The starting design is an antibody Fv that sits across a largely helical face of the bacterial fluorescence recovery protein. All structures and outcomes described here are computed, and none has been measured.

Target: MADLRWSHSEKEVARAAFDAALSRELAAIRKESVAMLERSATSVEVWQVHDFLSEKRDEVDRKYDYRYSVLISVFGRLLHEGWLNETDLTGISPEKLQLIQRSAAAWEKVDA

Starting design: VH: QVQLVQSGAEVKKPGASVKVSCKASGYTFTKYYINWVRQAPGQGLEWMGLINPYSGVTNYAQKLQGRVTMTTDTSTSTAYMELRSLRSDDTAVYYCARSYGYRSFRYWGQGTLVTVSS VL: DIQMTQSPSSLSASVGDRVTITCKASQNIEYLLGWYQQKPGKAPKRLIYSASLRSSGVPSRFSGSGSGTEFTLTISNLQPEDFATYYCQQTDDPPFTFGQGTKLEIK

Co-folded model of the target and the binder:
């Protein structure tokens, strides 16, 4: 487990999956920000949108860690949160996919 | 443990309003959406709308637009759904359910029966 | 609005059987599909999220598959506690519509 190797083709799949998940999450953040700006009834809530974006940036920066030593855990979280799907990981070895699925199940079990 | 506990059953007359509460515990209330889903006797599930407790942003089913208001009180971790101008076909069990953004609903309240009869 | 069509509306099966329930979306929803089990008088219980991921505590005899517009829930080695009503739901775009349900009855 600790000494997993990523083949060249697996590295290509991993990069594409990572980037797709990030793109999906950023699109959702954008959509929510627009909705927040459009909701104002009596005041400009610019600072609420700023605070939301700042919090999301911190979360994204911590979550999207492209180091091969932690990618199993990263993909497990992204799979659980719905930013990634198993079909995005087509081409990853069955051993790695199983570890990613176990990581997602662990997130599902502890996610309050 | 994540829990959503709803207010008790209500009996209302046509034209009245009802406000159902959903108290959340065991998680960070503002991190997840609260959805409202109803089920008329012997019928399927009908999505009514959602609220993001962080931002207050709502999205309502078109057929209920103008009659429904969804709110939250973050200090008590409680979501509310108010349905106005009640009709007999509003008789249903009303559920609150938690989702992570636009995702499926992992945790559900126990349901609140609202009966509308003259 | 995205329409979700389940088939069959009802199904009779025996303990030990393998059953398949299908759900069709009126437009591409990628993998944004959940499956729920509901027993009389109870709230729905999520079985599957993201089309194929099993919720915590759900037995491995439940499996979900599909993407785009067609999805299936498969229940293998059917158990007495599996007799319930099953719903699919899309969460791609509000309103987050449900299928009409499939009642699974003991033969």
């Amino acid at each position: 487990m600790a000494d997993l190797r990523w083949s060249h083709s697996e590295k290509e799949v991993a990069r594409a999956a990572f980037d797709a998940a990030l793109s999906r999450e950023l699109a959702a953040i954008r959509k929510e920000s627009v909705a927040m700006l459009e909701r104002s009834a009596t005041s400009v809530e610019v600072w609420q949108v700023h605070d939301f974006l700042s919090e999301k940036r911190d979360e994204v920066d911590r979550k999207y860690d492209y180091r091969y030593s932690v990618l199993i855990s990263v993909f497990g979280r992204l799979l659980h949160e719905g930013w990634l799907n198993e079909t995005d990981l087509t081409g990853i070895s069955p051993e790695k996919l199983q570890l990613i699925q176990r990581s997602a199940a662990a997130w599902e079990k502890v996610d309050a | 443990q994540v829990q959503l506990v709803q207010s008790g059953a209500e009996v209302k007359k046509p034209g009245a309003s009802v406000k159902v509460s959903c108290k959340a515990s065991g998680y960070t209330f503002t991190k997840y959406y609260i959805n409202w889903v109803r089920q008329a006797p012997g019928q399927g599930l009908e999505w009514m709308g959602l609220i993001n407790p962080y931002s207050g942003v709502t999205n309502y089913a078109q057929k209920l637009q103008g009659r429904v208001t969804m709110t939250t009180d973050t200090s008590t971790s409680t979501a509310y759904m108010e349905l106005r101008s009640l009709r007999s076909d509003d008789t249903a069990v009303y559920y609150c359910a938690r989702s992570y953004g636009y995702r499926s609903f992992r945790y559900w309240g126990q349901g609140t029966l609202v009966t509308v009869s003259s | 609005d995205i329409q979700m069509t389940q088939s069959p509306s009802s199904l009779s099966a025996s303990v030990g059987d393998r059953v398949t329930i299908t759900c069709k979306a009126s437009q591409n929803i990628e993998y944004l599909l959940g499956w729920y089990q509901q027993k009389p008088g109870k709230a729905p219980k999520r079985l599957i999220y993201s089309a194929s991921l099993r919720s915590s505590g759900v037995p491995s005899r439940f499996s979900g598959s599909g993407s785009g517009t067609e999805f299936t829930l498969t229940i293998s080695n059917l158990q007495p506690e599996d007799f319930a009503t099953y719903y699919c739901q899309q969460t791609d775009d509000p309103p987050f519509t449900f299928g009409q349900g499939t009642k699974l009855e003991i033969k």

Residues are numbered sequentially along each chain, not by an antibody scheme. Heavy-chain CDR-H2 lies along the target helix carrying E32, A35, M36 and R39. CDR-H3 and the light chain surround target residues L79 to E86. At the target's C-terminus, heavy-chain Y32, R98 and R106 form hydrogen bonds in the stretch from E108 to A112, and light-chain R46 pairs with target E108.

After the mutation of heavy-chain R to W at position 98, the predicted affinity for the target is much lower. This CDR-H3 arginine hydrogen-bonds to the backbone of target A112, whereas the variant cannot be placed reliably on the target. A rigid, uncharged indole is probably a poor match for the acidic end of the target chain.

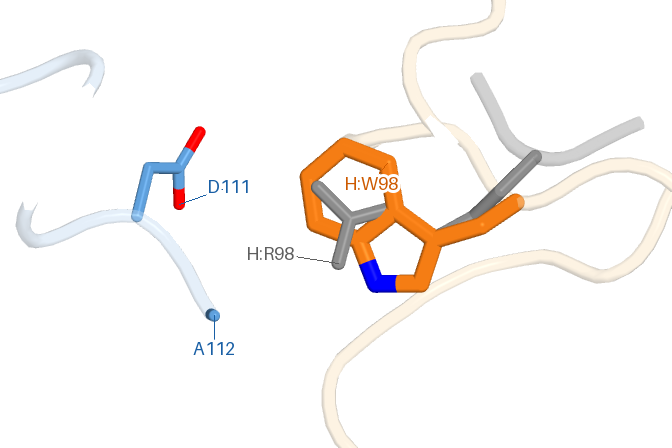
Heavy-chain R to W at position 98, with the old side chain in gray, the new one in orange, and target D111 and A112 in blue. Throughout, dashed lines are the polar contacts of just the one model drawn; the text counts only contacts that most of the models share.

Heavy-chain G to F at position 26, Y to W at position 27 and S to Y at position 55, when placed in the best design so far, shift predicted binding very unfavorably. In CDR-H1, F26 only grazes target A112, as glycine does, and W27 loses the tyrosine's packing there. In CDR-H2, Y55 stays against target M36, reaches F52 and hydrogen-bonds to E55. Light-chain Y31 gains a bond to the target L84 backbone, but heavy-chain Y54 and R103 lose target F52 and G82, respectively. The losses may outweigh the gains, though no single mutation can be blamed.

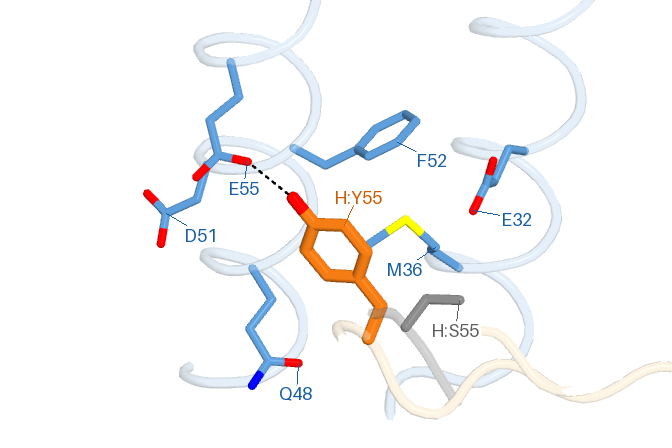
Heavy-chain S to Y at position 55, with target M36, F52 and E55.

Combining heavy-chain Y to S at position 33 and R to G at position 106 with light-chain L to I at position 53 leaves the modelled hold on the target far looser than in the best design so far. The original residues supply, in order, a hydrogen bond to target E32, a salt bridge to E108 and packing against L79. No dependable complex emerges, so these effects cannot be separated.

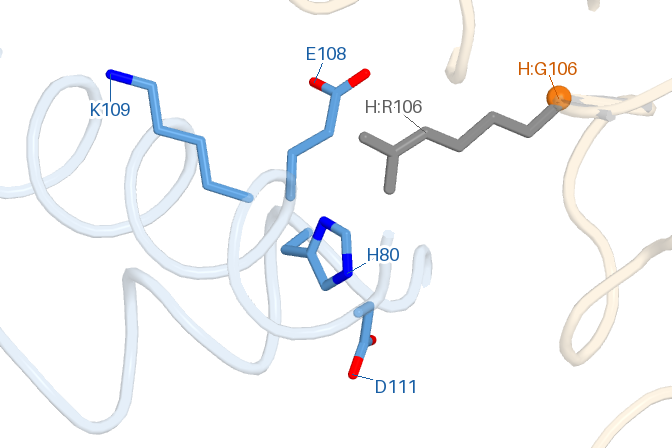
Heavy-chain R to G at position 106, with target H80, E108, K109 and D111.

Given light-chain Y to W at position 49, the variant is expected to fall far short of the best design so far in binding. This framework tyrosine rests against target H80 and E108 and hydrogen-bonds to H80. The variant's placement is uncertain, perhaps because the larger ring does not fit between them.

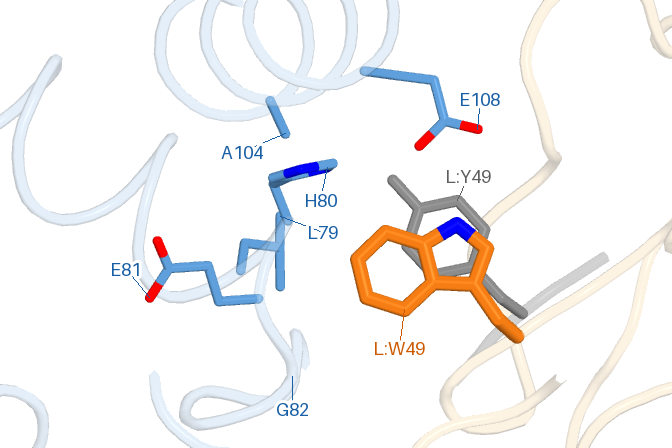
Light-chain Y to W at position 49, with target L79 to G82, A104 and E108.

After heavy-chain R to V at position 106, the computed affinity is much lower. This CDR-H3 arginine forms a salt bridge with target E108 and bonds to the backbones of E108 and D111. Valine has neither the charge nor the reach for these contacts, which may be why the variant finds no clear binding position.

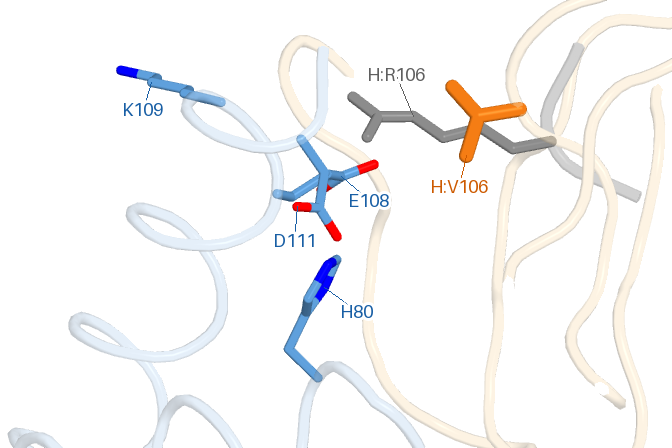
Heavy-chain R to V at position 106, with target E108, K109 and D111.

Heavy-chain V to N at position 57, when placed in the best design so far, shifts predicted binding unfavorably. The CDR-H2 valine lies against target A35, M36 and R39. Asparagine keeps the first two and adds hydrogen bonds to target E32, but loses R39. The new bonds may not repay the cost of removing water from an amide on this partly nonpolar patch.

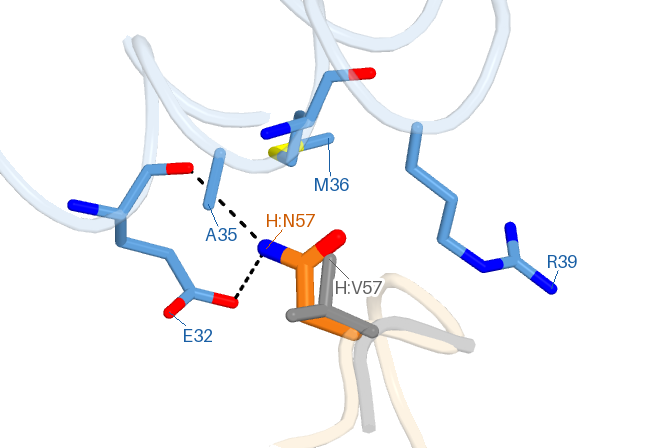
Heavy-chain V to N at position 57, with target E32, A35, M36 and R39.

Heavy-chain G to D at position 26 leaves the predicted hold on the target about as it was. The glycine only brushes target A112, and aspartate makes no lasting contact, consistent with a position at the rim of the interface. The starting design remains the best design so far.

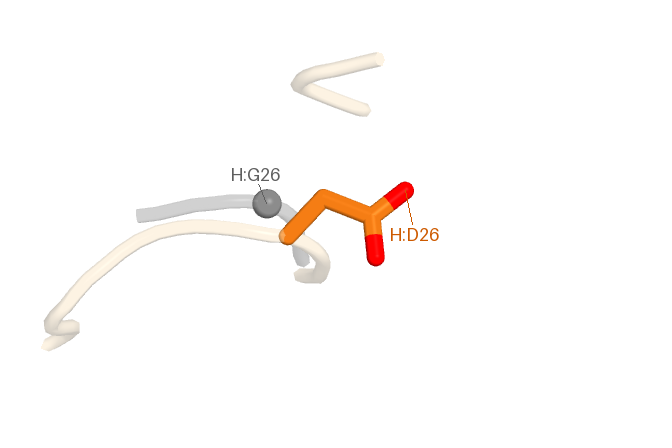
Heavy-chain G to D at position 26, with no target residue near enough to draw.

Given heavy-chain R to H at position 98 and R to K at position 106, plus light-chain L to F at position 53, the variant is expected to bind far less well than the best design so far. The mutations alter both arginines at the target's C-terminus and the leucine against target L79. Without a reliable structure, the cause cannot be assigned.

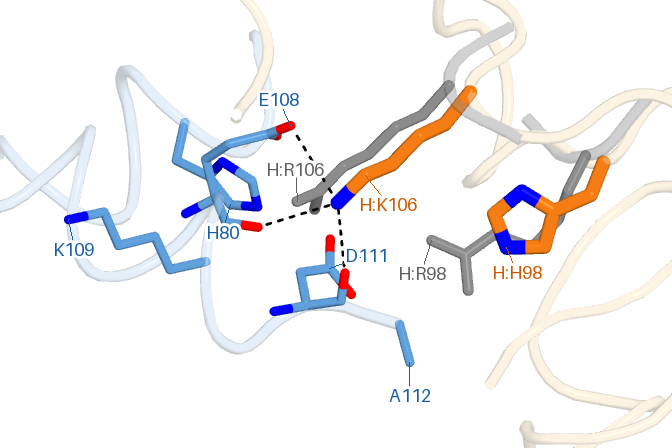
Heavy-chain R to K at position 106 and R to H at position 98, with target E108, D111 and A112.

After heavy-chain Y to H at position 32, Y to N at position 54 and V to D at position 57, the predicted affinity is much lower. Heavy-chain Y32 originally bonds to target D111 and A112, Y54 lies against target F52, and V57 covers target A35 and M36. The variant has no well-defined placement. Lost aromatic surface and a charge on a nonpolar patch could both contribute.

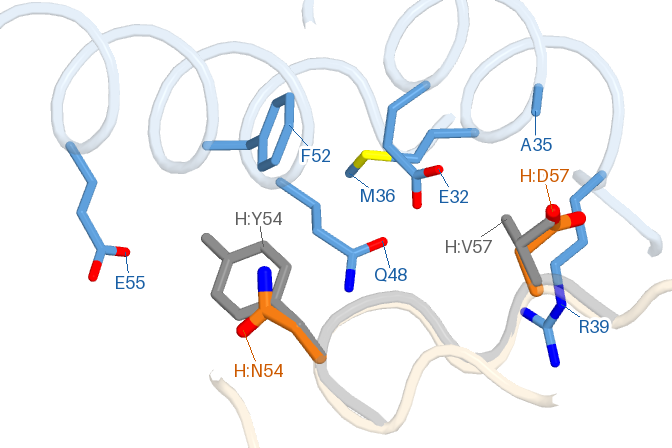
Heavy-chain V to D at position 57 and Y to N at position 54, laid onto the earlier design's pose, with target A35, M36, R39 and F52.

Heavy-chain R to K at position 106, when placed alone in the best design so far, shifts predicted binding favorably. Lysine retains the salt bridge and packing with target E108 and the backbone bonds to E108 and D111. Neighboring heavy-chain Y107 gains a bond to the target D111 backbone, possibly because the smaller charged group lets the loop settle closer. The mutation is carried forward, and it seems unlikely to be the sole cause of the earlier loss in the variant containing it.

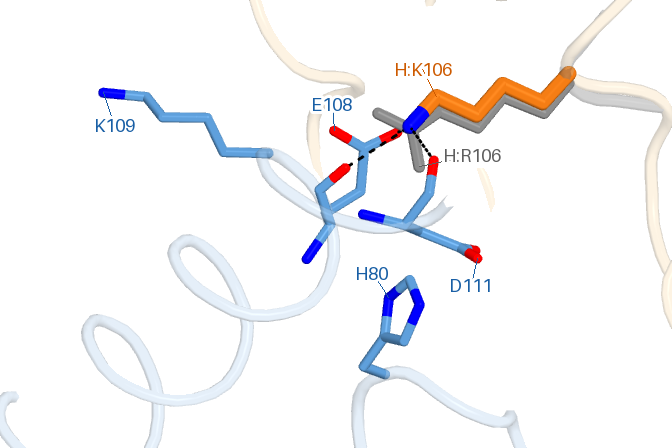
Heavy-chain R to K at position 106, with target H80, E108, K109 and D111.

Heavy-chain Y to N at position 100, with light-chain Y to Q at position 31 and S to Q at position 50, leaves the modelled hold roughly unchanged. Heavy-chain N100 gives up packing against target E81. Light-chain Q31 stays against target N85 but loses the bond to the G82 backbone, while light-chain Q50 trades a bond to target N85 for one to the H80 backbone and rests against G82. Some heavy-chain contacts with target D111 and A112 also disappear. Gains may offset losses, and the mutations are not kept.

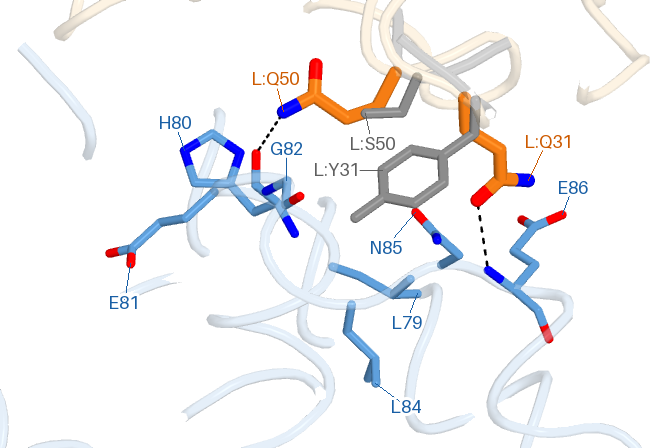
Light-chain Y to Q at position 31 and S to Q at position 50, with target H80, G82 and N85.

Given heavy-chain R to M at position 98, the variant is expected to fall far short of the best design so far in binding. In that design, the arginine forms a salt bridge with target D111 as well as its bond to the A112 backbone. Methionine merely grazes A112, and heavy-chain K106 loses its packing against target E108. New contacts from heavy-chain Y100 and light-chain Y31 do not compensate. Together with the tryptophan result, this suggests a need for positive charge here.

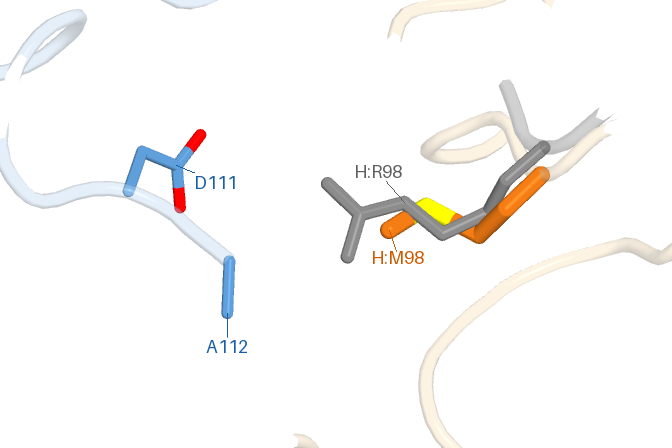
Heavy-chain R to M at position 98, with target D111 and A112.

After heavy-chain Y to K at position 102, the predicted affinity is about the same. In the best design so far, this CDR-H3 tyrosine hardly reaches target K31, so there is probably little to lose, and lysine finds no stable partner. Among other rearrangements, heavy-chain R103 moves its hydrogen bonding from target E81 to H80. The mutation is not kept.

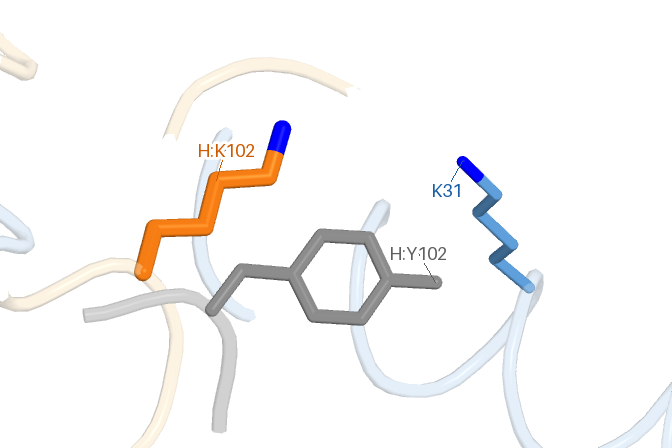
Heavy-chain Y to K at position 102, with target K31.

Heavy-chain Y to L at position 33, when placed in the best design so far, shifts predicted binding very unfavorably. The CDR-H1 tyrosine hydrogen-bonds to target E32, whereas leucine makes no persistent contact. The antibody moves on the target, and heavy-chain R103 loses its bond to the target E81 backbone. The cost may come from this repositioning as much as from the missing hydroxyl.

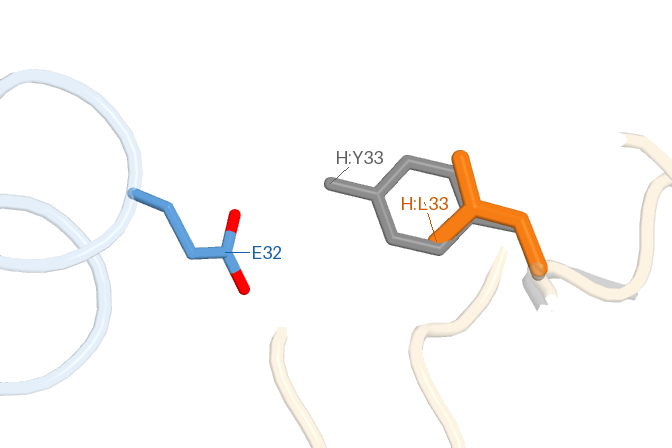
Heavy-chain Y to L at position 33, with target E32.

Combining heavy-chain Y to N at position 33 and R to N at position 103 with light-chain L to M at position 53 leaves the predicted hold tighter than in the best design so far. Heavy-chain N103 bonds to the backbones of target H80 and E81, where arginine bonds to E81 and lies against G82 and W83. Heavy-chain Y100 and Y102 now cover target W83, and light-chain M53, in CDR-L2, touches target E86 as well as L79. Heavy-chain N33, like leucine, loses target E32, but heavy-chain S55 gains a bond to it and may compensate. Other losses include the bonds from heavy-chain R98 to target A112 and from light-chain Y49 to target H80. All three mutations are carried forward, and none can be credited alone.

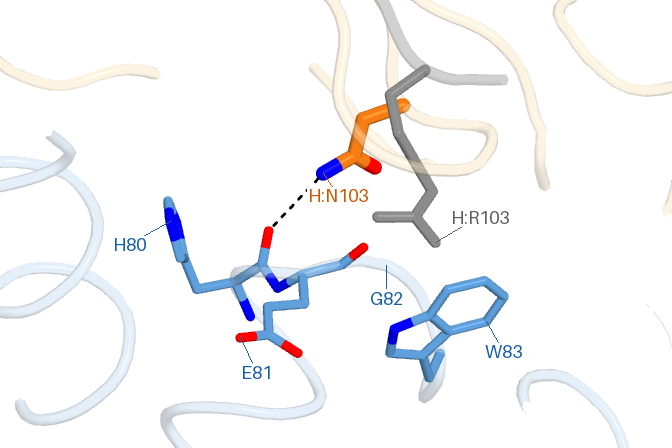
Heavy-chain R to N at position 103, with target H80, E81, G82 and W83.

Given heavy-chain V to P at position 57, plus light-chain Y to K at position 31 and Y to F at position 49, the variant is expected to fall far behind the best design so far in binding. The valine covers target A35 and M36, light-chain Y31 bonds to the target G82 and W83 backbones, and light-chain Y49 lies against target H80 and E108. No trustworthy complex shows which change matters.

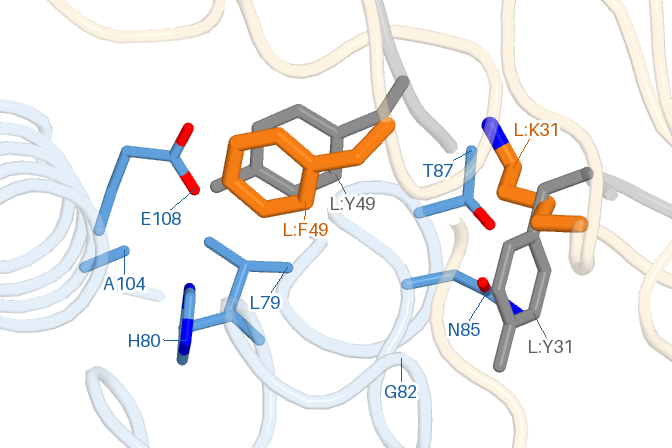
Light-chain Y to K at position 31 and Y to F at position 49, with target H80, G82, N85 and E108.

After light-chain Y to Q at position 31 alone, the computed affinity is much lower. Besides its backbone bonds, this CDR-L1 tyrosine rests against target R24 and N85, and without it the antibody's placement is uncertain. The same mutation appears in an earlier, roughly neutral variant, so its effect seems to depend on the surrounding residues. There, light-chain Q50 or heavy-chain R103 may help secure the target loop.

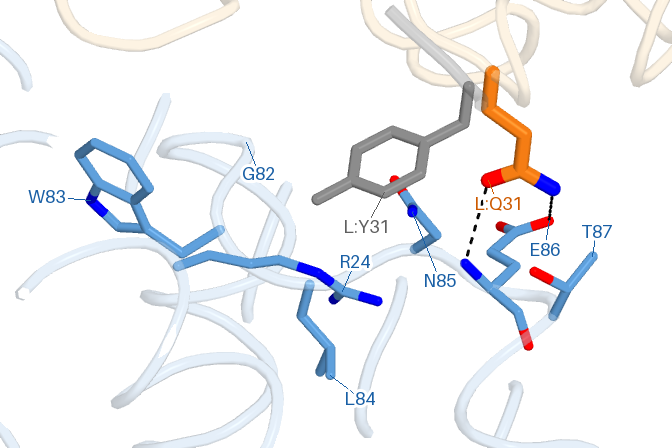
Light-chain Y to Q at position 31, with target R24, G82, W83 and N85.

The best design overall carries heavy-chain N33, N103 and K106 and light-chain M53. Its interface is modelled with confidence, and it is predicted to bind far better than the starting design.

Final design: VH: QVQLVQSGAEVKKPGASVKVSCKASGYTFTKYNINWVRQAPGQGLEWMGLINPYSGVTNYAQKLQGRVTMTTDTSTSTAYMELRSLRSDDTAVYYCARSYGYNSFKYWGQGTLVTVSS VL: DIQMTQSPSSLSASVGDRVTITCKASQNIEYLLGWYQQKPGKAPKRLIYSASMRSSGVPSRFSGSGSGTEFTLTISNLQPEDFATYYCQQTDDPPFTFGQGTKLEIK

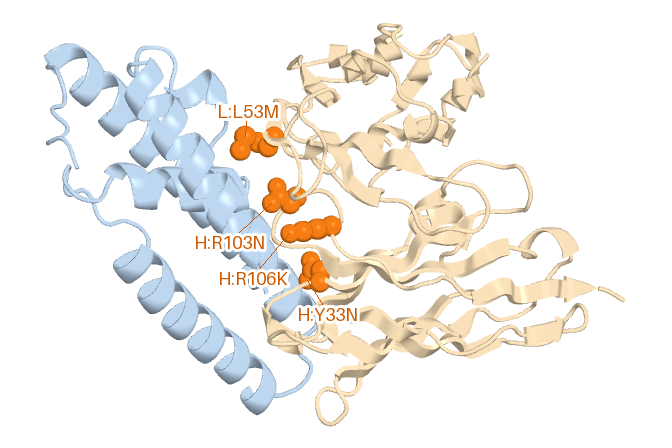
The whole final complex, with the target in pale blue, the antibody in pale orange and the side chains that differ from the start as orange spheres.

The predictions favor positive charge against the target's acidic C-terminus: arginine at heavy-chain position 98 for target D111, and lysine over arginine at heavy-chain position 106 for target E108. Around target L79 to E86, they favor keeping tyrosines at light-chain positions 31 and 49. Heavy-chain N33 and N103 and light-chain M53 are supported only as a set. Against target A35 and M36, the small nonpolar valine at heavy-chain position 57 is preferred to asparagine, despite the amide's extra hydrogen bonds. Heavy-chain positions 26 and 102 tolerate the single mutations tried, without gain. The predictions argue against nonpolar replacements at heavy-chain positions 98 and 106, leucine at heavy-chain position 33, tryptophan at light-chain position 49, and glutamine on its own at light-chain position 31.